# Fitting a minibinder to a DUF6036 protein

An arginine sits in a loop at one edge of this binding site, offering a charged tip and a long stem to pack against. It belongs to our target, a DUF6036 domain-containing protein from Thermoleophilia, which we pair with a 68-residue minibinder.

Target sequence: MNDFASALRDLNDAQIRYVIVGGLAVIRHGAVRATKDIDAAVAMDAENLSRLDALVGRWAATNPDGTPLRTKELPAGGVLALRTRHCLVDILSAQLLPAPFDDVLARSDVKRIDGVKAPICSFADLVAMKRATGRGSDELDLERLSEAHGGLPGDPP

Starting binder: SILGRRFKNREEMKAFLYRYFGEEEEEEGDDEEARFRTKNTLLEVLRKERGMLSEEDVKKIALRFIFR

Backbone model:
């Protein structure tokens, strides 16, 4: 059971600086597909990481071995893969973005996901991230996005 | 050693990780619980092997197998 709305509300209420990427961003840019988790890239400033650490504690998120998770692992260019009471959430270091966090956020569009406002990465930034992975499912996402937008950034006419 | 393996160098480890986790991804399909376990195994490997893997390698591997 995936309660994306509650997880996004928690991010917003905790004033986490983030941008939605991955499957939810693909859907919000017009591709038809399902997704199973929230992928959120987060700003890496100390204040944001402190707010995020408190939220992860409130989510009672743990490592697979049951130990408490800490956001200290993010600065190593990493990801926190969280099982929360609402849904699965991947917290990505902003270092994984195709440009500095503030630039990606400035280009983002605030849209509703299950009734909750969230910043969705721009089409160009999403395409850049999908092209970097080389995964077969990302190729299908790129095809769907191309159909929805009449092409991709950087493609010939 | 990781996953029962030892590696001579960074390139050998990278090739193994791409192959191993690529095969896990194919076998898992839509099994959400298996995907979550594999994702966390990869993240633990990346934490443990920072000395051998570059920061750029860690980022690329994480992006390839975690970012959906």
């Amino acid at each position: 059971m995936n309660d994306f709305a509650s997880a996004l509300r928690d991010l917003n209420d905790a004033q986490i600086r983030y941008v939605i990427v991955g499957g939810l961003a693909v859907i919000r840019h017009g591709a038809v597909r399902a997704t199973k988790d929230i992928d959120a890239a987060v700003a890496m400033d100390a204040e944001n990481l402190s707010r995020l650490d408190a939220l992860v504690g409130r989510w009672a998120a743990t490592n697979p071995d049951g130990t408490p998770l800490r956001t200290k692992e993010l600065p190593a260019g990493g990801v926190l893969a969280l099982r929360t009471r609402h849904c699965l959430v991947d917290i990505l270091s902003a270092q994984l973005l195709p440009a500095p966090f503030d630039d990606v956020l400035a280009r983002s569009d605030v849209k509703r996901i299950d009734g909750v406002k969230a910043p969705i990465c721009s089409f160009a930034d999403l395409v850049a991230m999908k092209r970097a992975t080389g995964r077969g499912s990302d190729e299908l996402d790129l095809e769907r996005l191309s159909e929805a937008h009449g092409g991709l950034p950087g493609d010939p006419p | 050693s990781i996953l029962g393996r030892r590696f001579k160098n960074r390139e050998e480890m990278k090739a193994f990780l791409y192959r191993y986790f690529g095969e896990e991804e194919e076998e898992e399909g839509d099994d959400e619980e298996a995907r979550f376990r594999t994702k966390n195994t990869l993240l633990e490997v990346l934490r443990k092997e920072r000395g051998m893997l570059s920061e750029e390698d860690v980022k690329k591997i994480a992006l390839r197998f975690i970012f959906r």

Every structure here is computed, and each effect reflects how a prediction model rates the interface, with nothing measured. Each step edits the template, meaning the best design so far.

## Around the start of helix 3

Step 1: What does R to V at position 50 do? This binder loop arginine rests against the target's A76.

Prediction: The variant scores level with the template, which stays. V50 finds no lasting partner, so the A76 contact seems dispensable.

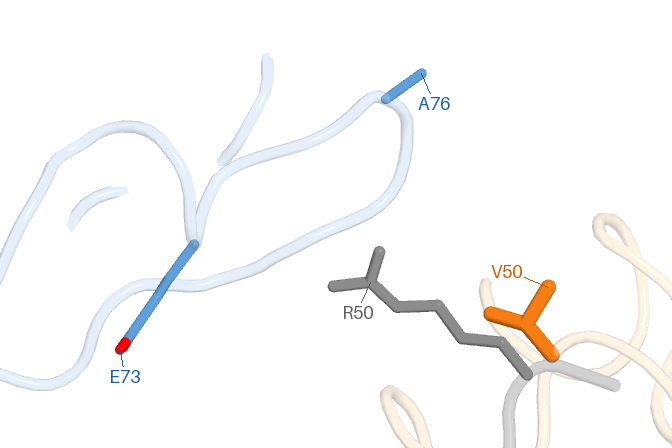
R to V at position 50 near E73 and A76, with the old side chain gray, the new one orange and target residues blue. Throughout, dashed lines are the polar contacts of just the one model drawn; a bond that most other predictions lack is treated as absent in the text.

Step 2: What about E to I at position 55? In helix 3, E55 only grazes the target's P75 and Q95.

Prediction: Nothing shifts appreciably, and the edit is dropped. I55 merely brushes A76, G77 and Q95, probably too lightly for its hydrophobicity to count.

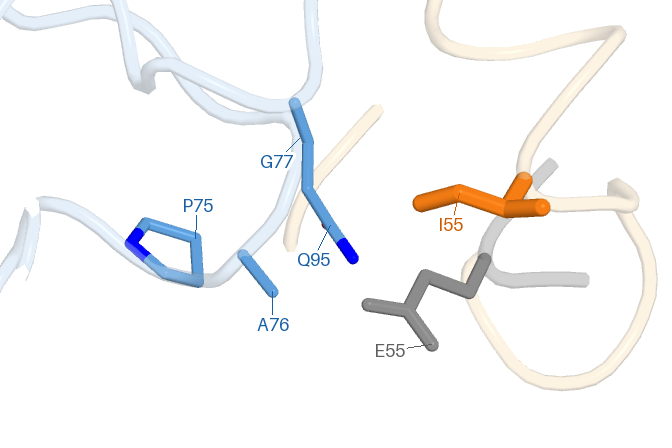
E to I at position 55, with target P75, A76, G77 and Q95.

## Helix 2, helix 3 and the tail

Step 3: How do R to W at position 35 and R to K at position 64 fare together? R35, in helix 2, sits near the target's similarly charged K36. R64, in helix 3, lies against the target's T133 and R135, with a backbone hydrogen bond to the latter.

Prediction: The pair underperforms in silico and is discarded. The model cannot place the binder reliably, leaving no contacts to explain why.

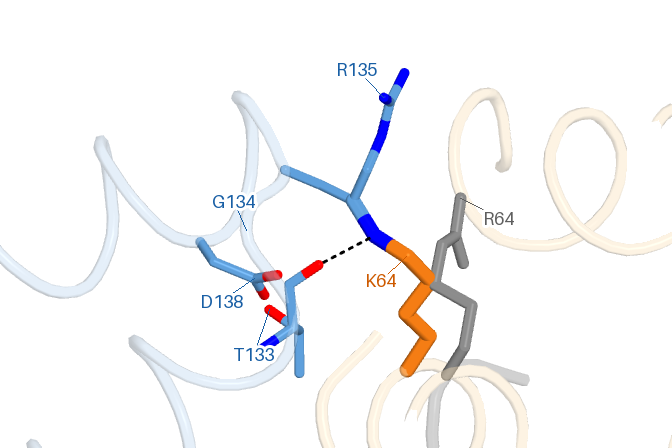
R to K at position 64, with target T133, G134, R135 and D138.

Step 4: What follows from R to A at position 68? The binder's terminal residue makes a backbone hydrogen bond to the target's K130 and holds a positive charge near R135.

Prediction: It is a tie, so R68 stays. A68 keeps that bond and adds another to the target's R33, suggesting the long side chain contributes little.

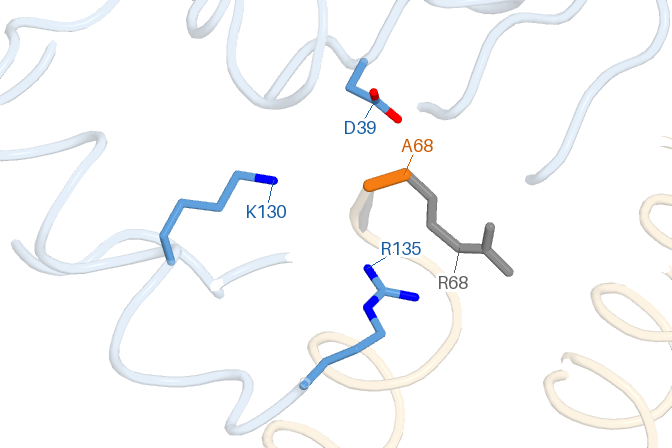
R to A at position 68, with target D39, K130 and R135.

Step 5: What happens with I to Y at position 66 and F to I at position 67? I66 ends helix 3 against the target's V79. F67, in the tail, nestles among V21, G22, L92, M129, K130 and T133, with a backbone hydrogen bond to R135.

Prediction: The variant matches the template without replacing it. Y66 still meets V79, while I67 packs against the target's D39 and L92 and keeps the bond. The pocket apparently does not require a ring.

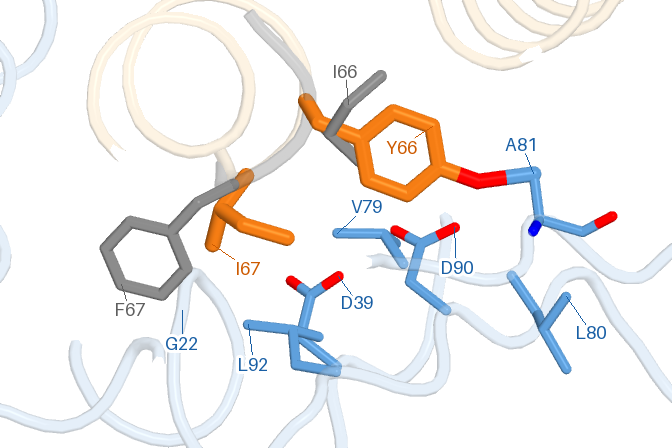
I to Y at position 66 and F to I at position 67, with target G22, D39, V79, L80, A81, D90 and L92.

Step 6: And K to Q at position 59 with L to F at position 63? Both helix 3 residues touch the target's L96, and K59 also meets G77.

Prediction: The score holds steady, and neither edit is kept. Q59 hydrogen-bonds to Q95, and F63 spreads across L92, L96, M129 and T133. Extra contacts need not mean a better design.

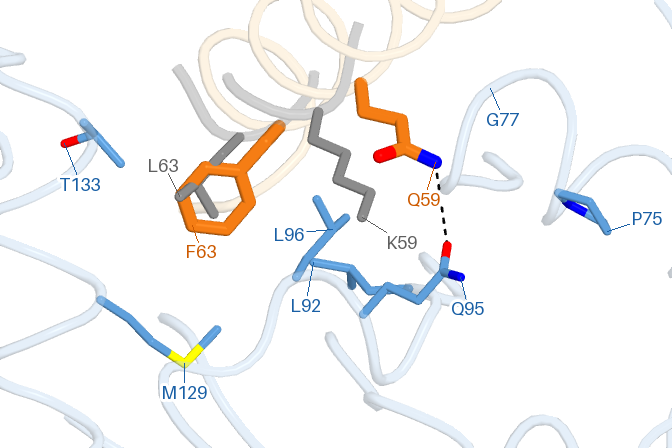
K to Q at position 59 and L to F at position 63, with target P75, G77, L92, Q95, L96, M129 and T133.

Step 7: What comes of K to L at position 39 and R to G at position 64? K39, in helix 2, forms salt bridges with the target's D37 and D90 and leans on A81. R64 lies along T133 and R135.

Prediction: This design scores below the template and is set aside, with no dependable binding geometry. Leucine cannot pair with aspartates, and glycine may loosen helix 3, so either could be responsible.

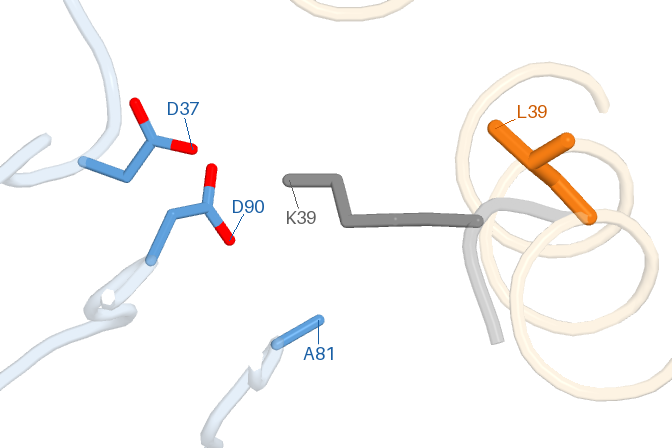
K to L at position 39, laid onto the earlier design's pose, with target D37, A81 and D90.

Step 8: How does the binder take F to R at position 36 and L to K at position 63? F36, in helix 2, covers the target's L82, R83 and L88, while L63 touches L96.

Prediction: The variant underperforms in silico, so the template stands. Its placement is uncertain, but putting charges against two largely hydrophobic patches is a plausible cause.

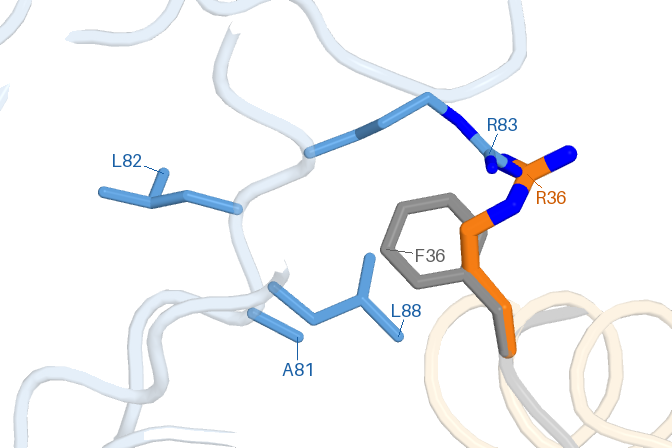
F to R at position 36, laid onto the earlier design's pose, with target A81, L82, R83 and L88.

Step 9: What does E do in place of R, with R to E at position 64 alone? The binder's arginine packs against T133 and R135, despite sharing the latter's charge.

Prediction: The two designs score alike, and R64 remains. E64 keeps the packing and backbone bond to R135, though F67 loses its own bond there. Charge at position 64 does not seem decisive.

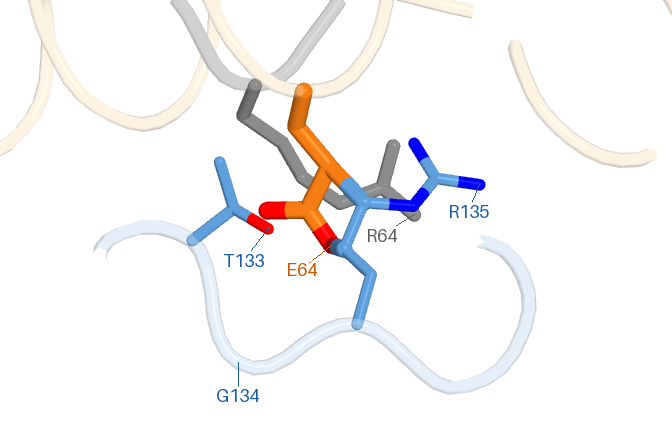
R to E at position 64, with target T133, G134 and R135.

Step 10: What about E to G at position 33 and F to N at position 67? E33, in helix 2, forms a salt bridge with the target's R83, and F67 fills the pocket by V21 and L92.

Prediction: The pair scores below the template and is dropped. No trustworthy arrangement emerges, and the cost could come from removing the bridge, making the pocket residue polar, or both.

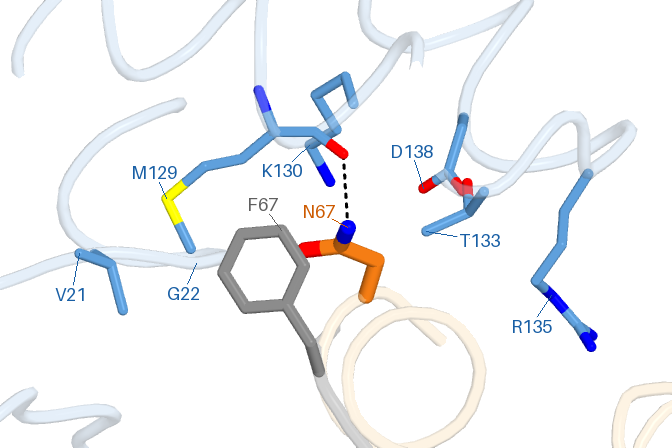
F to N at position 67, with target V21, G22, M129, K130, T133, R135 and D138.

## The V79 surface and the neighbouring pocket

Step 11: What does A to L at position 62 do? This helix 3 alanine hardly reaches the target's V79.

Prediction: L62 outperforms the template in silico and is carried forward. It packs against G78, V79 and L96, likely filling hydrophobic space that alanine leaves open. The binder's K59 also gains a hydrogen bond to the target's L97 backbone.

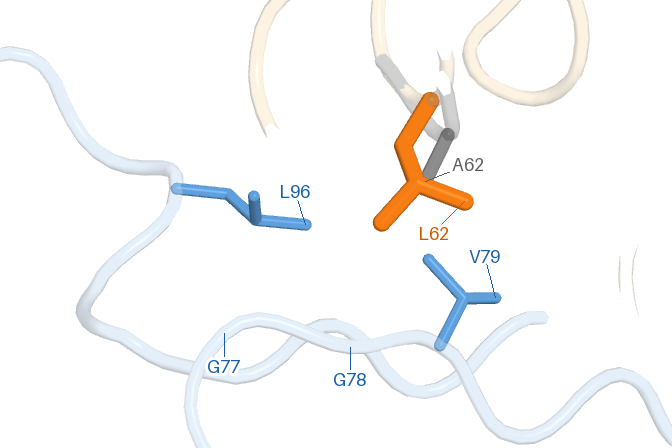
A to L at position 62, with target G77, G78, V79 and L96.

Step 12: How do R to E at position 64 and F to D at position 67 combine? R64 rests on the target's T133 and R135. F67 now contacts V21, G22, L92 and M129, with a backbone bond to R135.

Prediction: Together they score below the template and are not kept. E64 forms a salt bridge with R135. D67 forms one with K130, but gives up V21, L92 and M129 and sits near the target's negative D39. Since E64 alone was neutral earlier, D67 is the likelier cause.

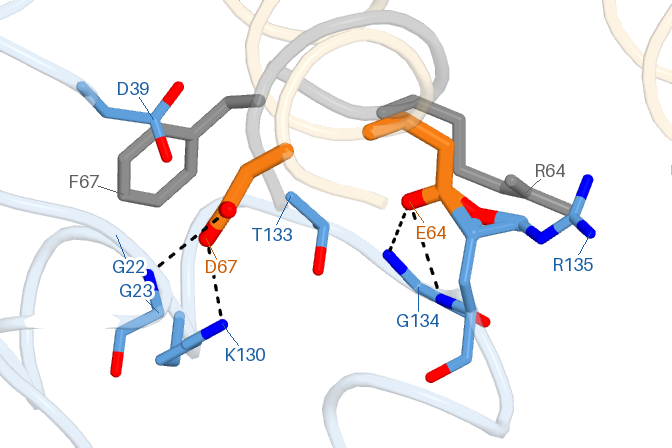
R to E at position 64 and F to D at position 67, with target G22, G23, D39, K130, T133, G134 and R135.

Step 13: And F to L at position 67? The ring again starts among the target's V21, G22, L92 and M129.

Prediction: Leucine scores above phenylalanine and joins the template. L67 packs against V21, G22, D39 and L92. It may simply fit better, staying hydrophobic while retaining the V21 and G22 contacts that isoleucine lacked.

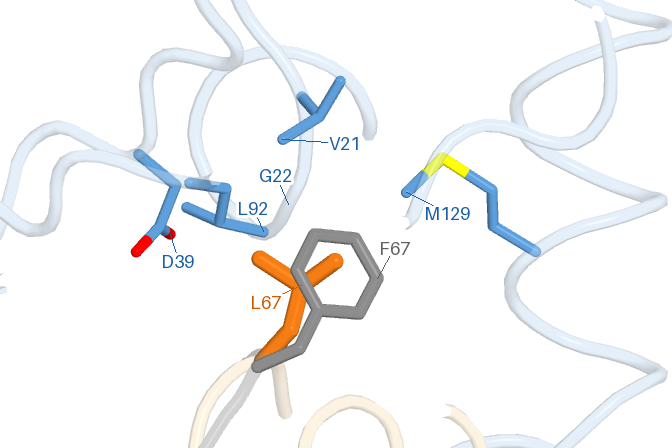
F to L at position 67, with target V21, G22, D39, L92 and M129.

## Helix 2 and the L88 patch

Step 14: What happens with E to I at position 32 and F to W at position 36? In this template, E32 skims the target's K36, and the binder's F36 touches P64 and L88.

Prediction: The pair outperforms the template in silico, and both edits are adopted. I32 packs against K36 and L88. W36 spans the target's N63, P64, L82, R83 and L88 and hydrogen-bonds to the A81 backbone, which phenylalanine's side chain cannot do. Fuller coverage probably helps, though the credit cannot be divided.

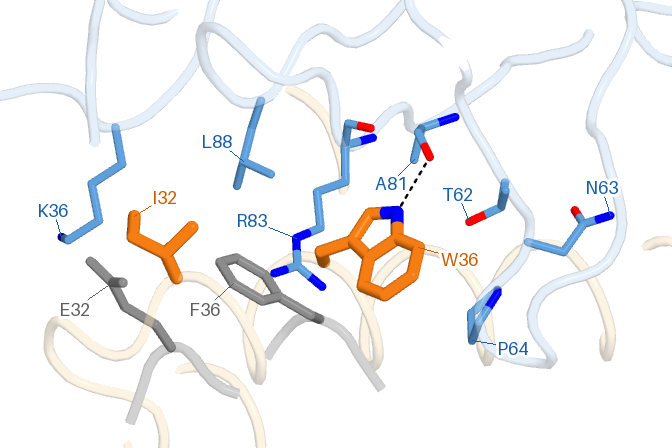
E to I at position 32 and F to W at position 36, with target K36, T62, N63, P64, A81, R83 and L88.

## Along helix 3

Step 15: What does V to I at position 58 change? V58 has no consistent contact with the target.

Prediction: The score is essentially unchanged, so V58 stays. I58 makes no lasting contact either, which probably explains the tie.

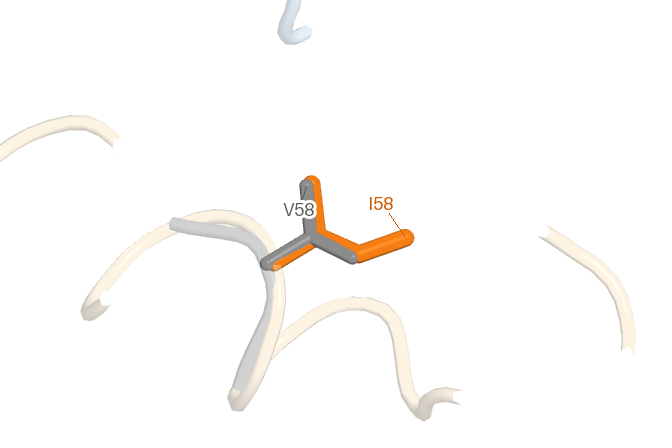
V to I at position 58, with no target residue close enough to draw.

Step 16: How about K to I at position 60 and R to M at position 64? K60 just brushes the target's A132, while R64 lies against T133 and R135.

Prediction: The variant scores far below the template and is discarded. I60 and M64 keep much the same partners. Elsewhere, I32 loses the target's K36 and L67 loses a backbone bond to K130, but the contacts do not explain so large a drop.

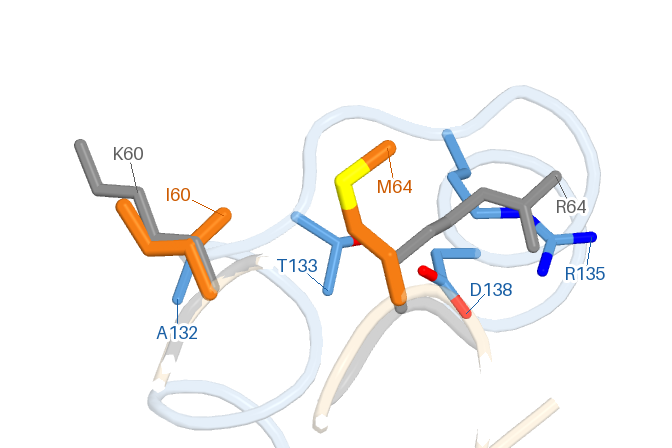
K to I at position 60 and R to M at position 64, with target A132, T133, R135 and D138.

## What this target wants

The best design comes from step 14 and carries I32, W36, L62 and L67. It scores far above the start, with a confidently predicted interface.

Final binder: SILGRRFKNREEMKAFLYRYFGEEEEEEGDDIEARWRTKNTLLEVLRKERGMLSEEDVKKILLRFILR

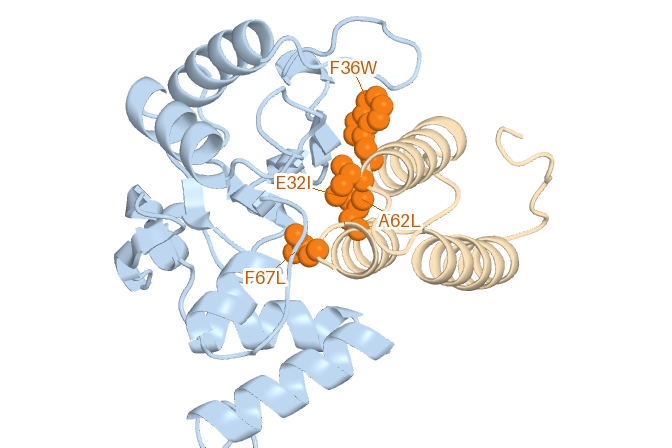
The final complex, with the target pale blue, the binder pale orange and side chains that differ from the start as orange spheres.

The predictions favor well-fitted hydrophobic side chains in three places: leucine at 62 against the target's V79 and L96, leucine at 67 in the V21, G22 and L92 pocket, and isoleucine at 32 together with tryptophan at 36 over L88.

They also favor keeping the binder's E33 opposite the target's R83, and its K39 between D37 and D90, although both were only changed alongside other edits. Position 64, beside the target's R135, tolerated glutamate as well as arginine, while the edits at 50, 55, 58 and 68 made little difference.

The changes to avoid all come from paired edits: polar or charged residues at 67, positive charges at 36 and 63, glycine at 33 or 64, W35 with K64, and especially I60 with M64.